Tuning an antibody against TnpV

The target is the transposon-encoded protein TnpV from Eubacterium uniforme.

Target sequence: MGQVGKYGLLWLNYMKENHKERYRLLWRIGRLYKVACQVHEEAWEMLDEIMEKRLAKHLPEDPSSTMKMWRLREEAKQIGEEMVLRDVVYRSR

Starting antibody Fv, numbered sequentially along each chain: VH: EVQLLESGPGLVKPSQTLSLTCTVSGGSVSSSGYLWSWIRQHPGKGLEWIGYILDDVRTRYNPSLKSRVAMSVDTSKNQFSLTLSSVTAADTAVYYCARESIKKPDEHIWGQGTLVTVSS VL: DIQMTQSPSSLSASVGDRVTIACRASQSINNRLNWYQQKPGKAPKLLIYAASSLASGVPSRFSGSGSGTDFTLTISSVRPEDFATYFCQQYYSYPATFGQGTKVDIK

Predicted complex (target, then binder):
Amino acid sequence: MGQVGKYGLLWLNYMKENHKERYRLLWRIGRLYKVACQVHEEAWEMLDEIMEKRLAKHLPEDPSSTMKMWRLREEAKQIGEEMVLRDVVYRSR
Amino acid sequence: EVQLLESGPGLVKPSQTLSLTCTVSGGSVSSSGYLWSWIRQHPGKGLEWIGYILDDVRTRYNPSLKSRVAMSVDTSKNQFSLTLSSVTAADTAVYYCARESIKKPDEHIWGQGTLVTVSS
Amino acid sequence: DIQMTQSPSSLSASVGDRVTIACRASQSINNRLNWYQQKPGKAPKLLIYAASSLASGVPSRFSGSGSGTDFTLTISSVRPEDFATYFCQQYYSYPATFGQGTKVDIK
Repeated sequence: MGQVGKYGLLWLNYMKENHKERYRLLWRIGRLYKVACQVHEEAWEMLDEIMEKRLAKHLPEDPSSTMKMWRLREEAKQIGEEMVLRDVVYRSR
Repeated sequence: EVQLLESGPGLVKPSQTLSLTCTVSGGSVSSSGYLWSWIRQHPGKGLEWIGYILDDVRTRYNPSLKSRVAMSVDTSKNQFSLTLSSVTAADTAVYYCARESIKKPDEHIWGQGTLVTVSS
Repeated sequence: DIQMTQSPSSLSASVGDRVTIACRASQSINNRLNWYQQKPGKAPKLLIYAASSLASGVPSRFSGSGSGTDFTLTISSVRPEDFATYFCQQYYSYPATFGQGTKVDIK
């Protein structure tokens, strides 16, 4: 069993709050945390893809500039996390 | 400034493949931080999201259409496209392309829409 | 999928009337709700995002409220250009889903 991780924990809370009957079913049949780990893996893979592609397309002219690189990484993270939450985490399984 | 325009045939026969193209002007389809989406509106009914492309990274389709839909980007023509296979009369709709900004949630740009009729 | 239900399906109003339109989500969507205005033959135009934030260029007579499952669009004093169909749309979880629409007609 992999790590539940940040996105797995967010998914668990999402299910507990919004899909209580499904949440209790998954817990009862012993699949709840297996699914949470799958959510974390899928979310992390998607975030990595977004980060890699955005950084590759938008590298500053001088990549040694720490301020410009930090801003680029922070922006890519904000975009990636928003989409990961919408597309992977905030969904019933 | 940025404008989107749908193009494609207005009439498609049942069981054939519907193909639509969205041409982007005043901006680039390669711009990052945007969702390039297709949405359709059935006659006298509501709107249905078809799918999006995020930055050449990920394509996501409405589960109700997933087996029949494909979307792609052509950066050389500054376009993104939709195909929908095995169409029926239920696929008759006005089809819109759209660009949604992830960073600025009030920045939504829609094309004017194009009517596609599926009929014998 | 998250179902979005609007009420009423249609209404008639006179210029100057206060109009309210309700939208209900089948589960909590936090504040991730858009309101759109659509006139015949035109694409939808974004009015409200994040349940209550006015989009750029939208008159202040439009307002949105609500969080969780119950949301309201209000037009404080209807003008002739406001007679149109209004849609709510959730963007909390994909697939994005829309309400069936509320047509606002002149009385």

Every structure and every effect on binding described here comes from computation, not from an experiment.

The first variant is heavy S32→Q + heavy Y52→H. The serine hydrogen-bonds to target R54 and touches H58, while the tyrosine rests on target M83 and hydrogen-bonds to D87. The result is likely a poorer binder than the parent sequence. The model cannot place it reliably, but histidine may be too short to do both of the tyrosine's jobs.

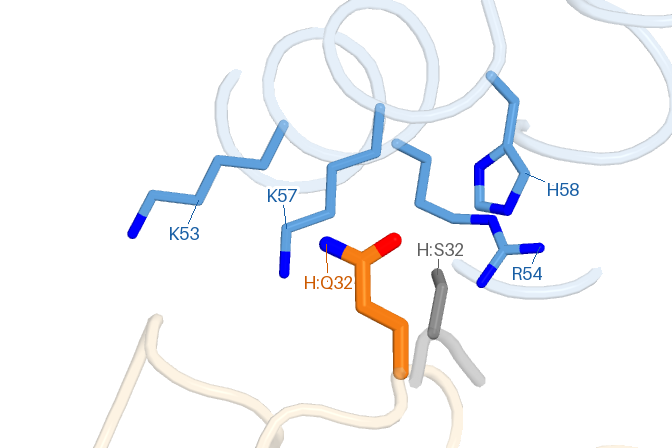
Heavy S32→Q, with the old side chain in gray, the new one in orange, and target K53, R54, K57 and H58 in blue. Here and below, any dashes link polar atoms that lie close in one sampled model; the text counts only contacts that most of the models share.

Heavy S30→L + heavy L54→P changes a serine that grazes target K57 and a leucine lying against target I50 and M83. The pair is expected to weaken binding greatly. No dependable structure emerges, though proline plausibly both removes hydrophobic contact and distorts CDR-H2.

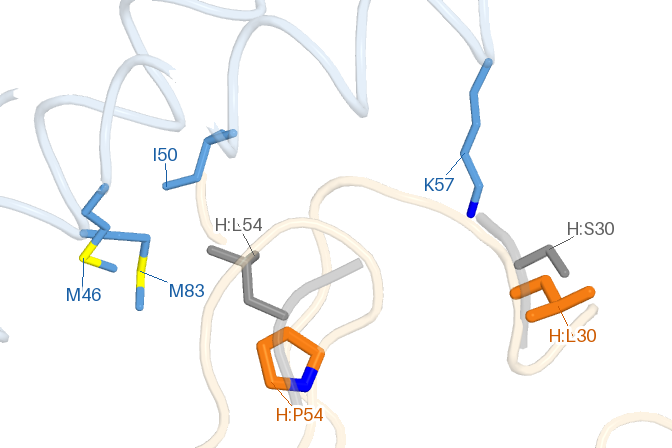
Heavy L54→P + heavy S30→L near target M46, I50, K57 and M83.

Heavy Y52→S + light S93→W replaces the tyrosine on target M83 and D87, along with a serine bonded to the backbone of target Y90. This makes for a much worse predicted binder, with no clear binding geometry. Losing one ring or struggling to fit the other could be responsible.

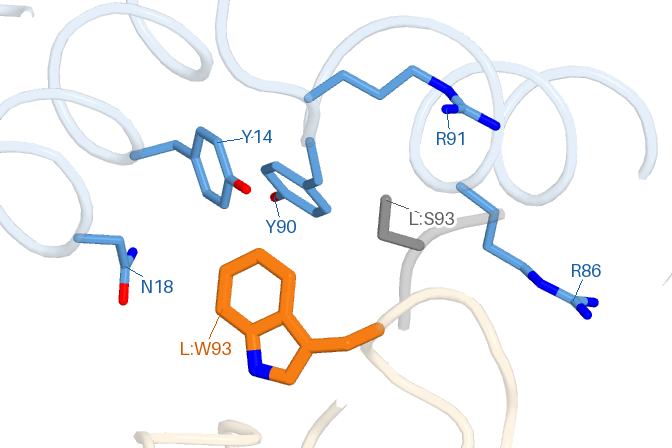
Light S93→W among target Y14, N18, R86, Y90 and R91.

Heavy Y52→W + heavy R58→Y enlarges that same tyrosine and replaces an arginine that touches target M46 and forms a salt bridge with E49. In the model, association seems to improve, and this becomes the parent sequence. The antibody shifts: heavy W52 keeps target M83 but lacks the bond to D87, and heavy Y58 lies across target M46, E49 and I50. Broader nonpolar contact may outweigh the lost polar bonds, though neither mutation can take sole credit.

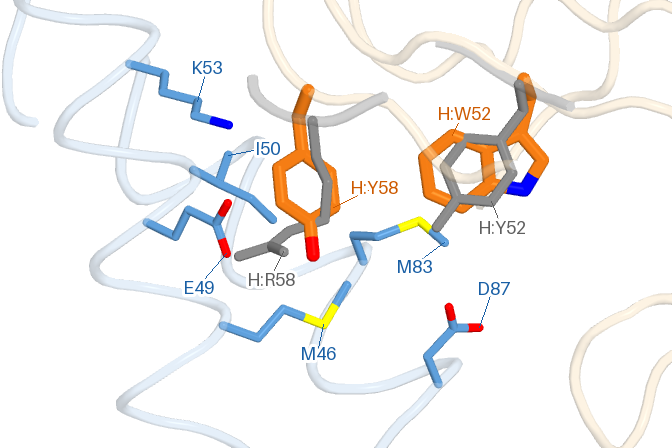
Heavy R58→Y + heavy Y52→W near target M46, E49, I50, M83 and D87, with the old binder laid onto the new pose.

Light S93→F alters a serine that now has no steady contact with the target. Edited this way, the antibody is predicted to bind far less strongly. Its placement is uncertain, and the contacts do not explain the drop.

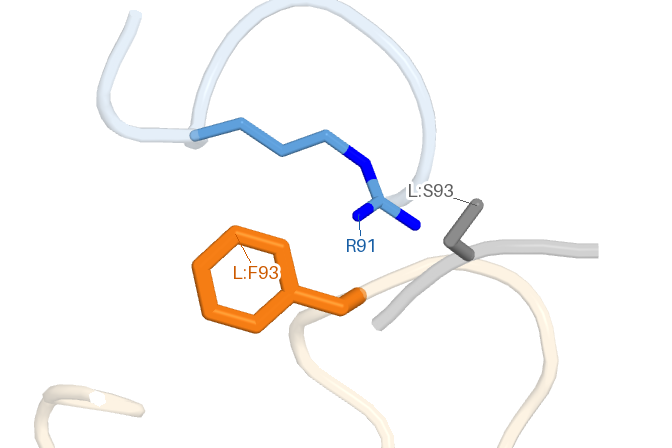
Light S93→F beside target R91.

Heavy P105→R + light Y94→F replaces a proline with no stable target partner and a tyrosine that touches and hydrogen-bonds to target D87. This is likely a much poorer binder than the parent sequence. There is no trustworthy pose to inspect, but phenylalanine lacks the hydroxyl, so losing that bond is one candidate cause.

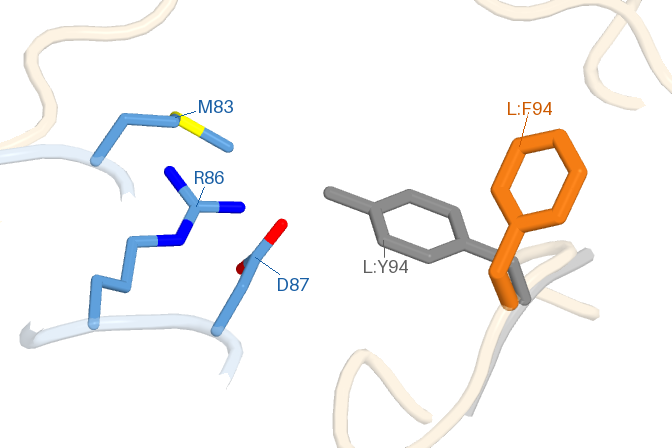
Light Y94→F near target M83, R86 and D87, with the variant laid onto the parent's pose.

In heavy L35→I + light A55→Q + light S93→F, only the leucine starts with a steady contact, to target M83. The combination is expected to weaken binding sharply, and its geometry is unresolved. Light S93→F did much the same alone, so we learn little about the other two mutations.

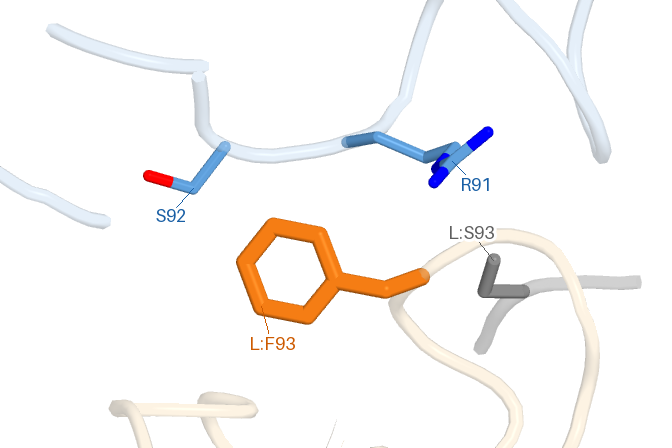
Light S93→F beside target R91 and S92.

Heavy Y58→V + heavy I102→L changes the ring covering target M46, E49 and I50, and the isoleucine against target E82, M83 and R86. It makes for a worse predicted binder. The complex cannot be modelled with confidence, but valine probably covers less of the helix, and leucine may fit its site differently.

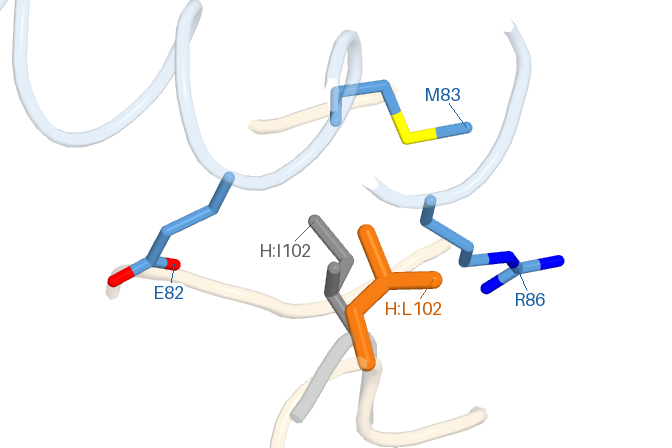
Heavy I102→L near target E82, M83 and R86, with the variant laid onto the parent's pose.

Heavy L35→F + heavy L54→I + light Y94→F alters both leucines on target M83, the second also touching I50 and I79, plus the tyrosine bonded to target D87. Modelled association seems to deteriorate badly, leaving no reliable pose. Disturbed packing around the methionine, the missing hydroxyl, or both may be to blame.

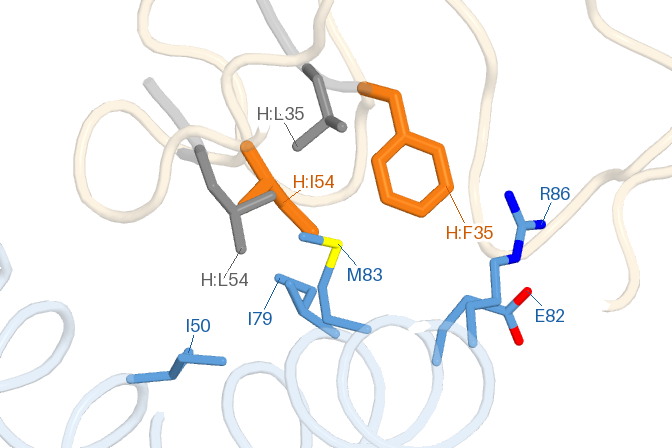
Heavy L54→I + heavy L35→F among target I50, I79, E82, M83 and R86.

Heavy W52→Y + heavy Y58→R + heavy P105→Y restores the starting residues over target M83 and the M46, E49 and I50 patch, and replaces the unengaged proline. So edited, the antibody is predicted to bind less strongly. The pose shifts, heavy Y52, R58 and R60 all bond to target D87, and heavy Y105 only brushes target E82. Those polar gains may not repay the loss of the ring at heavy 58.

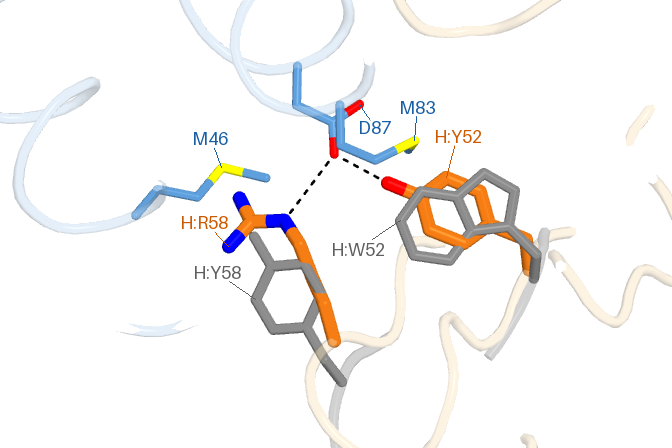
Heavy Y58→R + heavy W52→Y near target M46, M83 and D87, with the old binder laid onto the new pose.

Heavy V57→R + heavy K103→R replaces a valine against target K53, R54 and K57, and a lysine salt-bridged to target E82. The variant is likely a far poorer binder than the parent sequence. No firm pose is found, but an arginine facing that positive patch suggests charge repulsion.

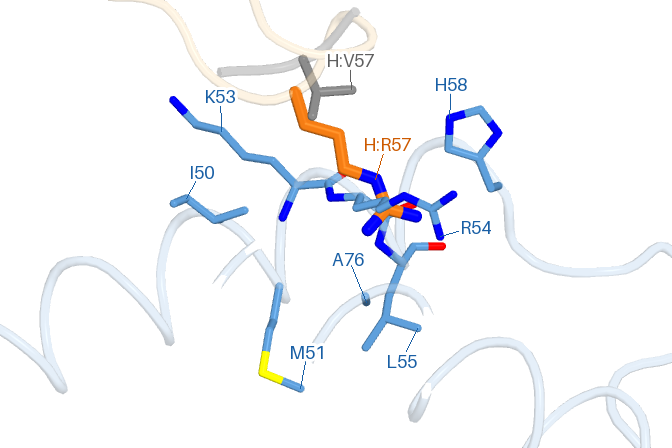
Heavy V57→R near target I50, K53, R54 and H58, with the variant laid onto the parent's pose.

Heavy V57→G removes the side chain touching target K53, R54 and K57. It is expected to weaken binding greatly, and the antibody finds no settled position. In this parent sequence, the valine's packing or its restraint on the loop may be needed.

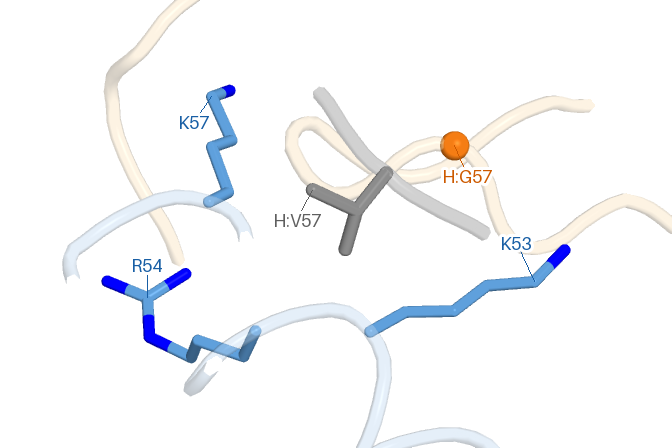
Heavy V57→G beside target K53, R54 and K57.

Next is heavy P105→R + light Y92→D + light S93→F. Of the old residues, only the tyrosine steadily engages the target, at R91 and S92. The trio makes for a better predicted binder and becomes the parent sequence. Light D92 hydrogen-bonds to target Y14, H19 and S92, while light F93 leans on target S92 and makes a backbone hydrogen bond to R91. Heavy R105 lies against target R86 despite their like charges. Since light S93→F fared badly alone, its companions apparently matter, perhaps because the small aspartate seats the loop so that the ring fits.

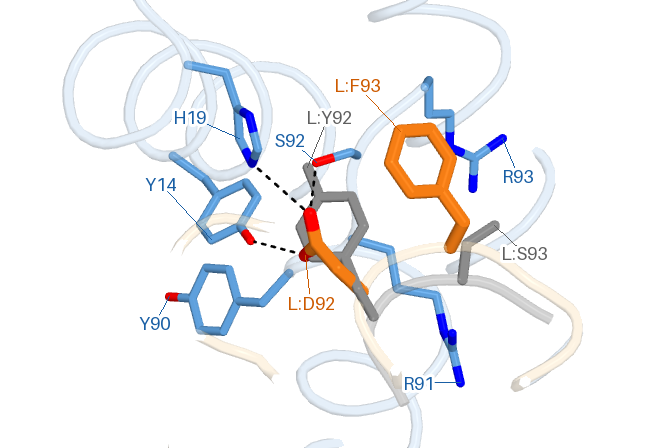
Light Y92→D + light S93→F among target Y14, H19, R91, S92 and R93, with the old binder laid onto the new pose.

Heavy W52→Y + light N30→S changes the tryptophan now on target M83 and D87, and an asparagine that touches and hydrogen-bonds to target N18. Computed association seems to improve, so both mutations join the parent sequence. Heavy Y52 keeps the packing and adds a hydrogen bond to target D87, while light S30 still bonds to target N18. The hydroxyl is a plausible reason, though the serine may contribute.

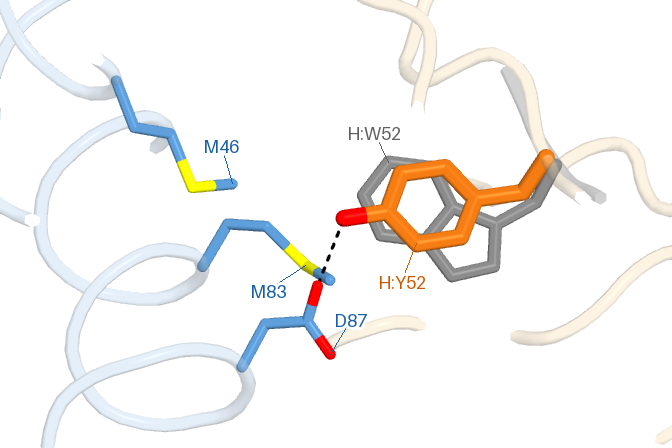
Heavy W52→Y near target M46, M83 and D87.

Heavy V57→G is then made in this parent sequence, where the valine touches target K53 and R54. With this mutation, the antibody is predicted to bind more strongly, and the glycine is kept. It scarcely reaches target K53, but neighbouring heavy D56 now settles against target K53 and R54, moving its salt bridge from K57 to R54. The same mutation was very damaging earlier, so a more flexible loop may pay off only once other contacts hold the antibody in place.

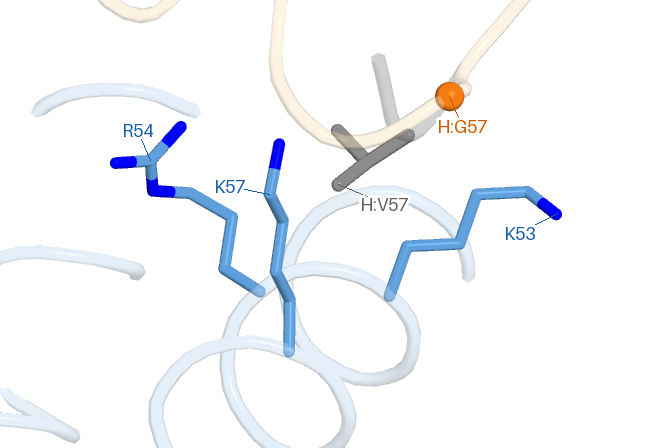
Heavy V57→G beside target K53, R54 and K57.

That variant is the best overall, with a confidently modelled interface and far better predicted binding than the start. It carries heavy V57→G + R58→Y + P105→R and light N30→S + Y92→D + S93→F.

Final sequence: VH: EVQLLESGPGLVKPSQTLSLTCTVSGGSVSSSGYLWSWIRQHPGKGLEWIGYILDDGYTRYNPSLKSRVAMSVDTSKNQFSLTLSSVTAADTAVYYCARESIKKRDEHIWGQGTLVTVSS VL: DIQMTQSPSSLSASVGDRVTIACRASQSISNRLNWYQQKPGKAPKLLIYAASSLASGVPSRFSGSGSGTDFTLTISSVRPEDFATYFCQQYDFYPATFGQGTKVDIK

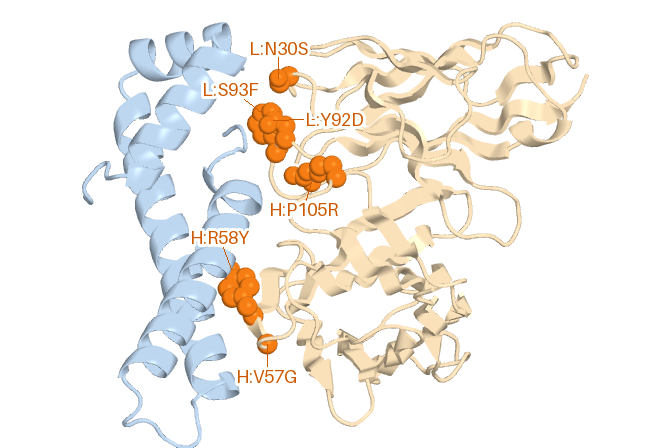
The final complex, with the target in pale blue, the binder in pale orange, and side chains that differ from the start as orange spheres.

Against this target, the predictions favor hydrophobic cover for the helical surface around target M46, I50 and M83. Heavy L35, L54 and I102 supply aliphatic side chains, heavy Y58 adds a ring, and heavy Y52 combines a ring with a hydroxyl for target D87. Complementary charges surround that core: heavy D55 and D56 meet target R54, heavy R60 meets target D87, heavy E100 meets target R86, and heavy K103 meets target E82. The light chain does best with D92 bonding to target Y14, H19 and S92, and F93 beside it on the target's tail.

The predictions disfavor variants that shrink heavy Y52 or Y58, reshape the aliphatic core, strip the hydroxyl from light Y94, or put arginine at heavy 57, although each of these came with other mutations. Phenylalanine at light 93 and glycine at heavy 57 depend on context: both belong to the best design, yet each sharply weakens predicted binding when added alone to an earlier parent sequence.